# Editing a nanobody against an archaeal DUF3892 protein

The target, a DUF3892 domain-containing protein from Nitrososphaerota: MLWRFCQINPYLGISKVRYDKDHTCIDSAIQHLIDDDGVHEGKLVTRKDILSNLYNRIIFKVIIPGPNNTWDYGADIKIVTIHGTDYIKTDSNPIPCDKIGNLPEY

The starting nanobody: QVQLVESGGGLVQAGGSLRLSCAASGSTLADLVVGWYRQAPGKQREVVATSFSPDNTYYADSVKGRFTISRDNDKNTVDLQMNNLKPEDTADYYCRATDRGSRSPSDQYWGQGTQVTVSS

Modelled complex:
Amino acid sequence: MLWRFCQINPYLGISKVRYDKDHTCIDSAIQHLIDDDGVHEGKLVTRKDILSNLYNRIIFKVIIPGPNNTWDYGADIKIVTIHGTDYIKTDSNPIPCDKIGNLPEY
Amino acid sequence: QVQLVESGGGLVQAGGSLRLSCAASGSTLADLVVGWYRQAPGKQREVVATSFSPDNTYYADSVKGRFTISRDNDKNTVDLQMNNLKPEDTADYYCRATDRGSRSPSDQYWGQGTQVTVSS
């Protein structure tokens, strides 16, 4: 079938984040399905939801709104374990906090 | 070799319900991202529902509140319950499964489809 050569595998993106008061842990985020139809409407998810998806090896990226209703696709979101504690990060530095790029906060 | 087979399509009156089923052989659907897609004549294919896990599902706006995707790990199936059907839901419906963590389109599987016709 022609469309199976044009299909991307579905994955997830995060466009906005809310951290706790100390900016140590993600409290909540806006999560989107991303597929061949583009970036879909977001939904609110918790830190626990994000971790569950990451433990299940689902691909996650930061995404940033661009001009003319477009999206810029950023770094992969991953788990980094520091002193036995899992953190949600886009880099591998050993700072013991969640940090997923410089996404808009709400 | 992974094979997906859709079933449950047919003719139904507007306002009615159908349940589609996607059965897999050669792989375990619980380990895959599974979605339902549809294509009406003369239209582009669109995603209807995507399940990353039992608790992580997405729906097209046109079907939210009417359609539910669900998994049955014992039967190795992923179902689409379609309620309050409308004539615009008429299409060929396809099951798709993709490997988790894969970015390659070669790691995807499609069924042959099942036809749904909703009469007014």

The site combines hydrophobic target residues (P10, Y11, L12, L33, I58) with an acidic loop at D35–D37, a loop carrying R57, and W3 on a helix. Numbering runs sequentially along each chain, without an antibody scheme. The structures and the effect of each edit are inferred by computation, not measured. Each variant is made from the best design so far, the incumbent, and compared with it.

## 1. Y58R

Binder Y58, in CDR2, rests against target L12, H32, L33 and K43 and hydrogen-bonds to Q31. What does arginine do here?

Predicted affinity falls sharply, and the starting design stays. The variant cannot be placed reliably on the target, perhaps because a flexible, charged chain substitutes poorly for a flat ring.

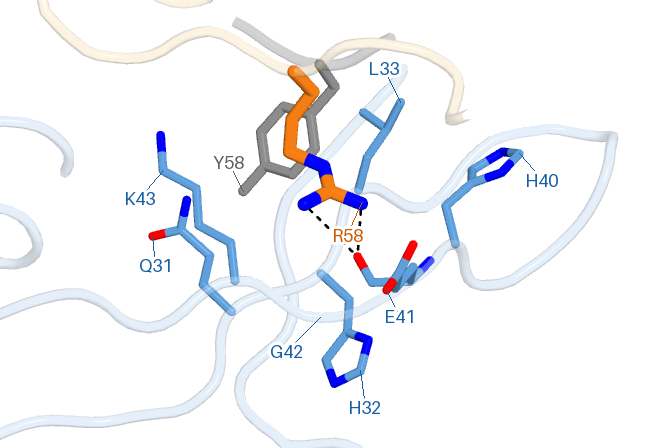
Y58R near target Q31, L33 and K43, with the old side chain gray, the new one orange and target residues blue. Here and below, any dashes link polar atoms that lie close in one sampled model; the description keeps to bonds found in a majority of the models.

## 2. R100D and G101I

In CDR3, binder R100 grazes target N56 and R57, while binder G101 shares a backbone hydrogen bond with target R57. How does editing both fare?

The variant ranks far worse. No dependable binding arrangement emerges, so contacts cannot show whether the charge reversal, the branched side chain or their combination is responsible.

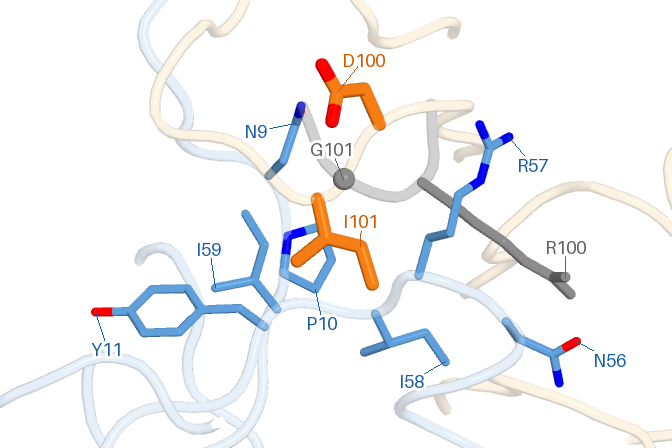
R100D and G101I beside target N56, R57, I58 and I59.

## 3. F52P

Binder F52, in CDR2, nestles among target P10, Y11, L12, L33 and I58. What follows from proline?

The edit is predicted to impair binding. Proline only brushes target L12, L33 and I58. Binder S53 gains a hydrogen bond to target N53, while binder W110 leaves target W3. The smaller residue probably underfills this hydrophobic patch.

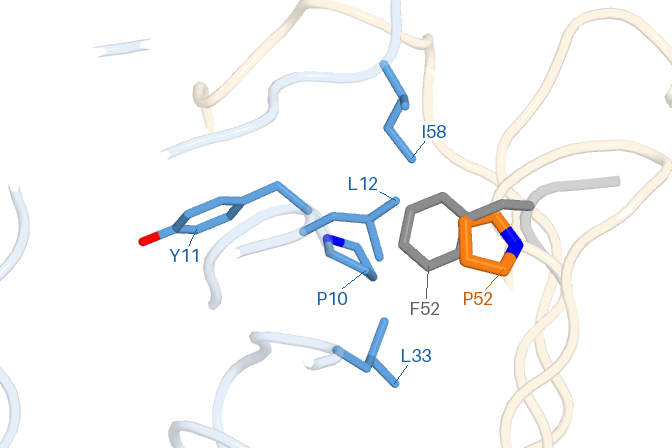
F52P among target P10, Y11, L12, L33 and I58.

## 4. G101Y

Binder G101 meets target R57 backbone to backbone. What happens when it acquires an aromatic side chain?

Predicted affinity is essentially unchanged, and the edit is not kept. Tyrosine lies against target R57 in place of the hydrogen bond. Binder R100 gains a backbone bond to target I59, and binder R103 trades its salt bridge with target D76 for contact with Y11. Gains and losses plausibly cancel.

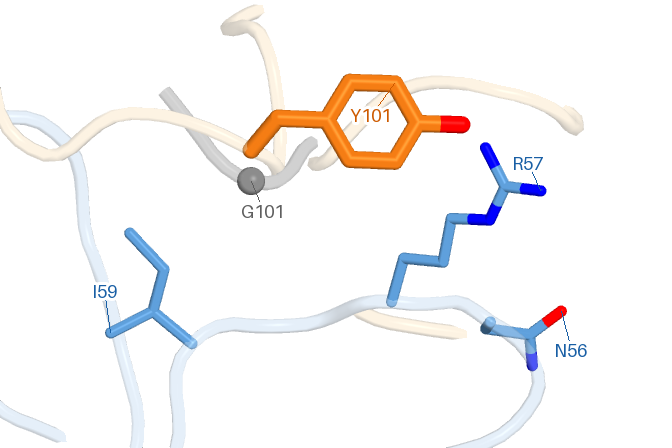
G101Y beside target N56, R57 and I59.

## 5. R100K

Binder R100 makes only glancing contact with target N56 and R57. Does a different positive side chain matter?

Predicted affinity increases, and R100K enters the incumbent. Lysine settles against target I58. In CDR1, binder D31 forms a salt bridge with target R57, which also hydrogen-bonds to the backbone of binder A30. The slimmer lysine may let both loops seat more closely.

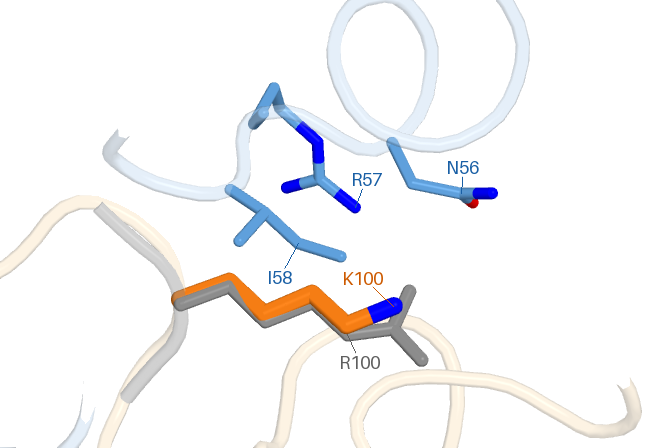
R100K beside target N56, R57 and I58.

## 6. V33M and Q108V

Binder V33, in CDR1, touches target P10. Binder Q108, in CDR3, lies along target F5 and C6 and hydrogen-bonds to the C6 backbone. What do methionine and valine bring?

Together they are predicted to impair binding greatly. Methionine adds contact with target I58, and valine touches only Q7. Binder T50 and Y58 lose their respective contacts with target L33 and L12. Removing a polar group or crowding position 33 could each be costly.

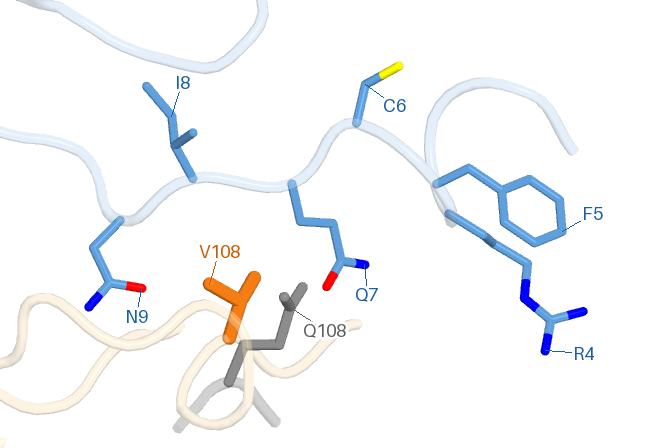
Q108V beside target F5, C6 and Q7.

## 7. Y58H and G101I

Binder Y58 covers the target strands around L33, and binder G101 bonds to the backbone of target R57. How do histidine and isoleucine compare?

This variant ranks worse. Histidine keeps the hydrogen bond to target Q31 but loses L12. Isoleucine leans on target R57 without the backbone bond, and CDR1 loses its bonds to that arginine. Either edit could account for the decline.

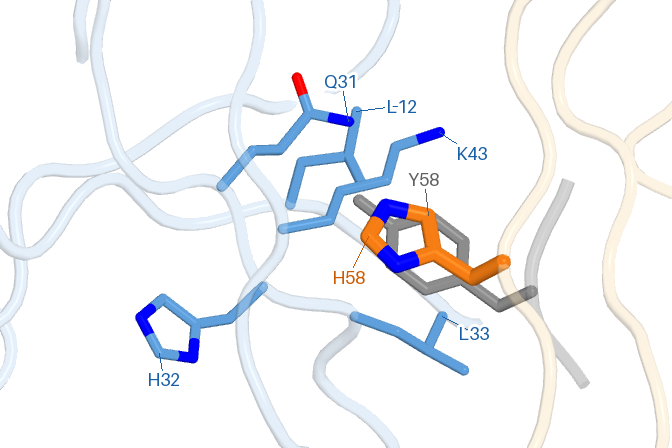
Y58H among target L12, Q31, H32, L33 and K43.

## 8. P105M

Binder P105, in CDR3, sits against target F5 and Q7. What is the effect of methionine?

Predicted affinity decreases. Methionine contacts target C6 and Q7, while binder A30 and D31 release target R57. Proline restricts backbone rotation, so it may hold CDR3 in a shape that supports contacts elsewhere.

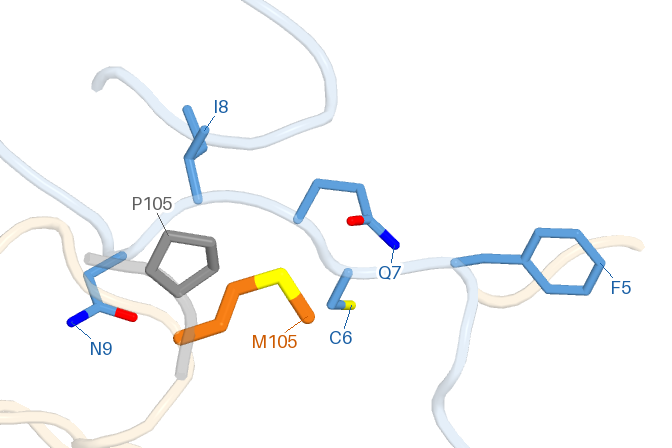
P105M beside target F5, C6 and Q7.

## 9. A30S and R103T

The backbone of binder A30 bonds to target R57. Binder R103, in CDR3, lies on target I59 and pairs with D76, despite the positive K61 nearby. What do two small hydroxyl residues change?

Predicted affinity falls. Serine only skims target R57, and threonine scarcely reaches N9 and I59. The lost salt bridge is a plausible cause, though the edits are not tested separately.

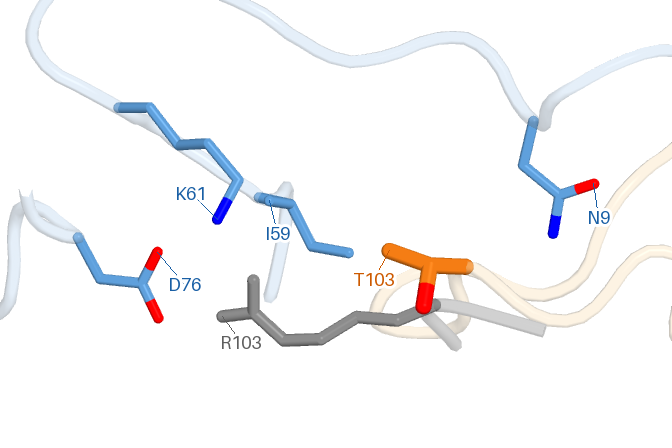
R103T with target N9, I59, K61 and D76.

## 10. R96V and R103N

Binder R96, in CDR3, touches target C6 and hydrogen-bonds to the I8 backbone, while binder R103 pairs with target D76. What if both arginines are replaced?

The result ranks far worse. Valine makes no lasting target contact, and asparagine loses the salt bridge. These shorter, neutral residues probably lack the reach and charge the partners need, but each one's share is unknown.

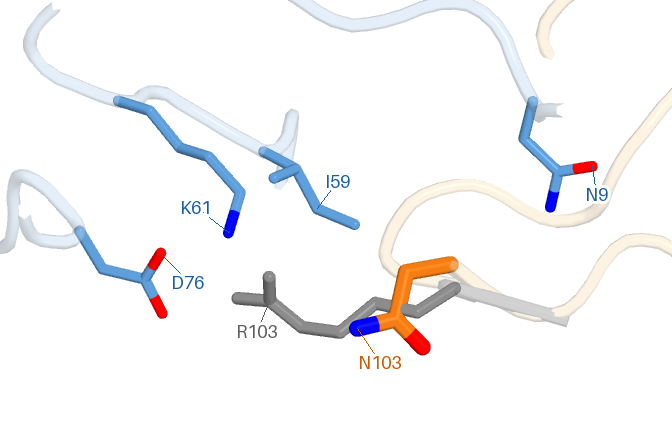
R103N with target N9, I59, K61 and D76.

## 11. V33I and N56S

Binder V33 contacts target P10, and binder N56, in CDR2, hydrogen-bonds to target N53. How does this pair of edits fare?

It is predicted to improve binding, and both edits join R100K in the incumbent. Isoleucine spans target P10 and I58, serine keeps the bond to target N53, and binder K100 gains one to target N56. Extra hydrophobic contact may help, although methionine also reaches I58 in variant 6, so that contact is no guarantee.

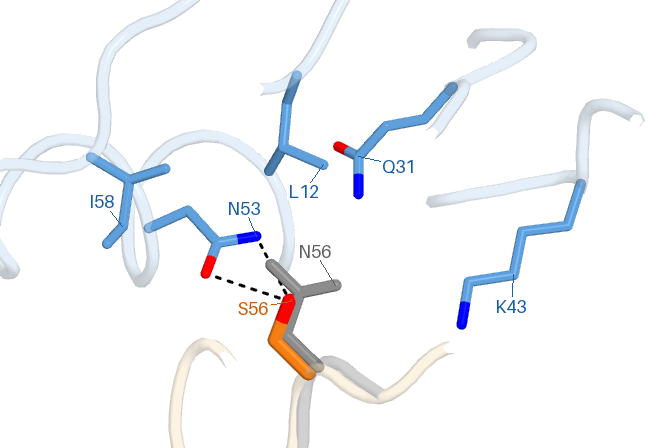
Binder N56S with target L12, Q31, K43, N53 and I58.

## 12. Y58N and R96T

Binder Y58 spans target L12, Q31–L33 and K43, and binder R96 engages target C6 and I8. What comes of shorter polar residues?

Predicted affinity decreases. Asparagine retains only target L33, and threonine has no stable partner. Framework residues Y37 and R45 of the binder gain hydrogen bonds, apparently too little to offset the losses.

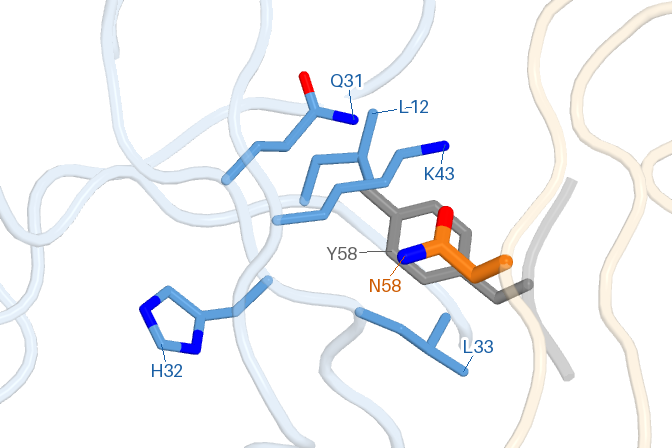
Y58N among target L12, Q31, H32, L33 and K43.

## 13. T98S and Q108F

Binder T98, in CDR3, rests on target N9 and P10, and binder Q108 on target F5 and C6. What happens when one shrinks and the other turns aromatic?

The variant ranks worse. Serine keeps target N9 but loses P10, and phenylalanine finds no consistent contact. The missing methyl group, the missing amide or both may be responsible.

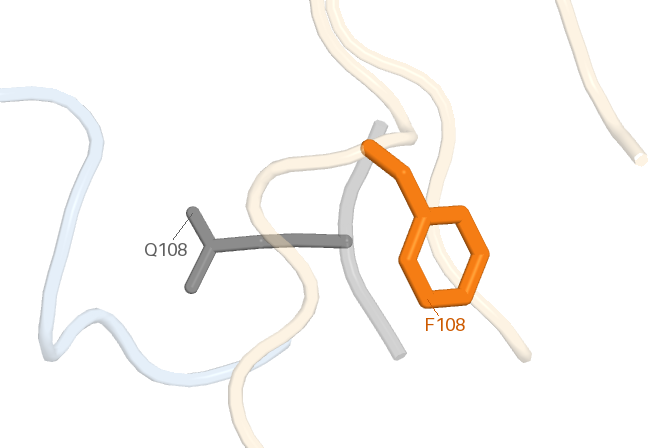
Q108F, with the old binder superimposed on the new pose.

## 14. Y58T and T98Y

Binder Y58 lies across the strands around target L33, and binder T98 touches target N9 and P10. What does swapping them do?

Predicted affinity falls steeply. The new tyrosine keeps both contacts and adds a hydrogen bond to the backbone of target P10, but threonine holds only L33. Given the earlier edits at 58, losing that ring is the likelier cause.

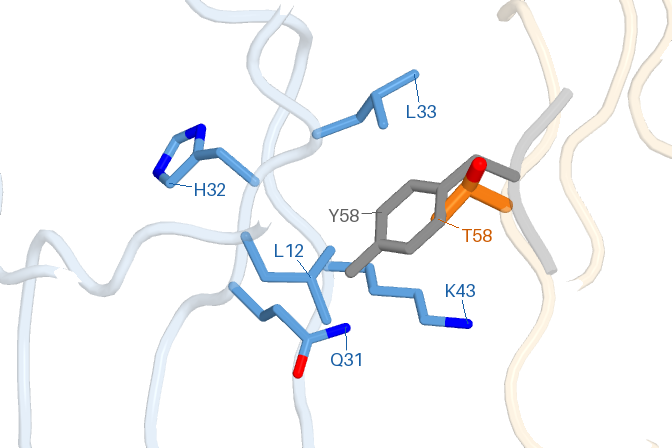
Y58T among target L12, Q31, H32, L33 and K43.

## 15. T57I and Q108N

Binder T57, in CDR2, bonds through its backbone to target K43, while binder Q108 engages target F5 and C6. How do isoleucine and a shorter amide perform?

Predicted affinity rises, and both edits pass into the incumbent. Isoleucine preserves the backbone bond, and asparagine hydrogen-bonds to target N9. Binder R96 gains contact with target P10 and a salt bridge with D36, and binder Y37 bonds to target D35. Closer engagement of the acidic loop may explain the gain, which belongs to the pair.

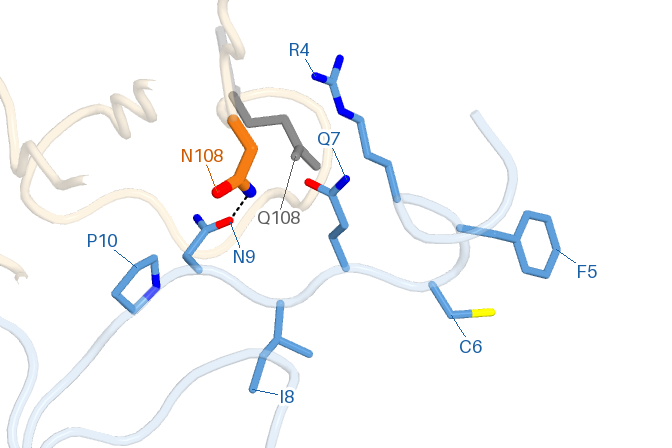
Q108N alongside target R4 through P10.

## 16. S53T and Y58F

Binder S53, in CDR2, lightly touches target N53 and N56. Binder Y58 covers its usual patch and hydrogen-bonds to target Q31. What follows from adding a methyl to one and removing the other's hydroxyl?

The variant ranks about level, so the incumbent stands. Threonine contacts target N56, which binder K100 no longer lies against. Phenylalanine rests on target L33 and H40 without bonding to Q31. The ring seems to matter more than the hydroxyl, unless S53T masks a loss.

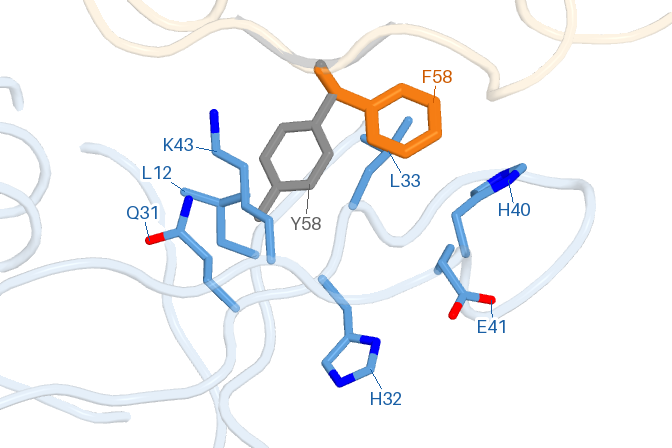
Y58F with target Q31, L33, H40 and K43.

## What the predictions favor

The best design is variant 15, which carries V33I, N56S, T57I, R100K and Q108N and ranks far better than the start.

Its sequence: QVQLVESGGGLVQAGGSLRLSCAASGSTLADLIVGWYRQAPGKQREVVATSFSPDSIYYADSVKGRFTISRDNDKNTVDLQMNNLKPEDTADYYCRATDKGSRSPSDNYWGQGTQVTVSS

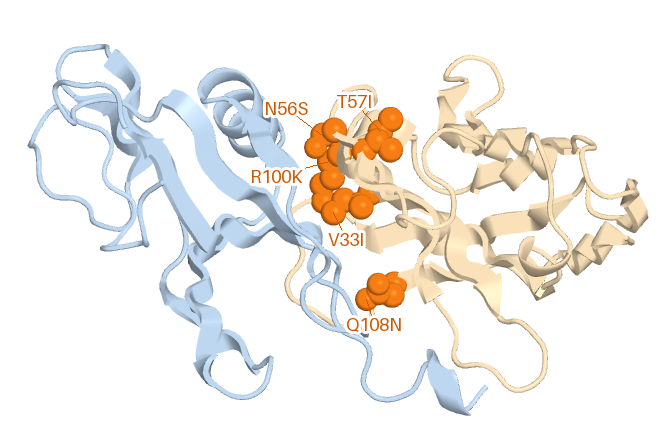
The final complex, with the target pale blue, the binder pale orange and side chains that differ from the start as orange spheres.

The predictions favor six-membered aromatic rings at binder positions 52 and 58, over the hydrophobic surface around target L33. In CDR3 they favor long, positive side chains: binder R96 toward target I8 and D36, binder R103 toward target D76, and binder K100 against target I58. Only R100K is shown to help on its own. Binder I33 with S56, and I57 with N108, are favored as pairs.

They disfavor proline at binder position 52, nonaromatic residues at 58 and methionine in place of P105. Variants with shortened side chains at 96 or 103, isoleucine at 101 or a hydrophobic residue at 108 also rank worse, though each of those edits comes with a second one.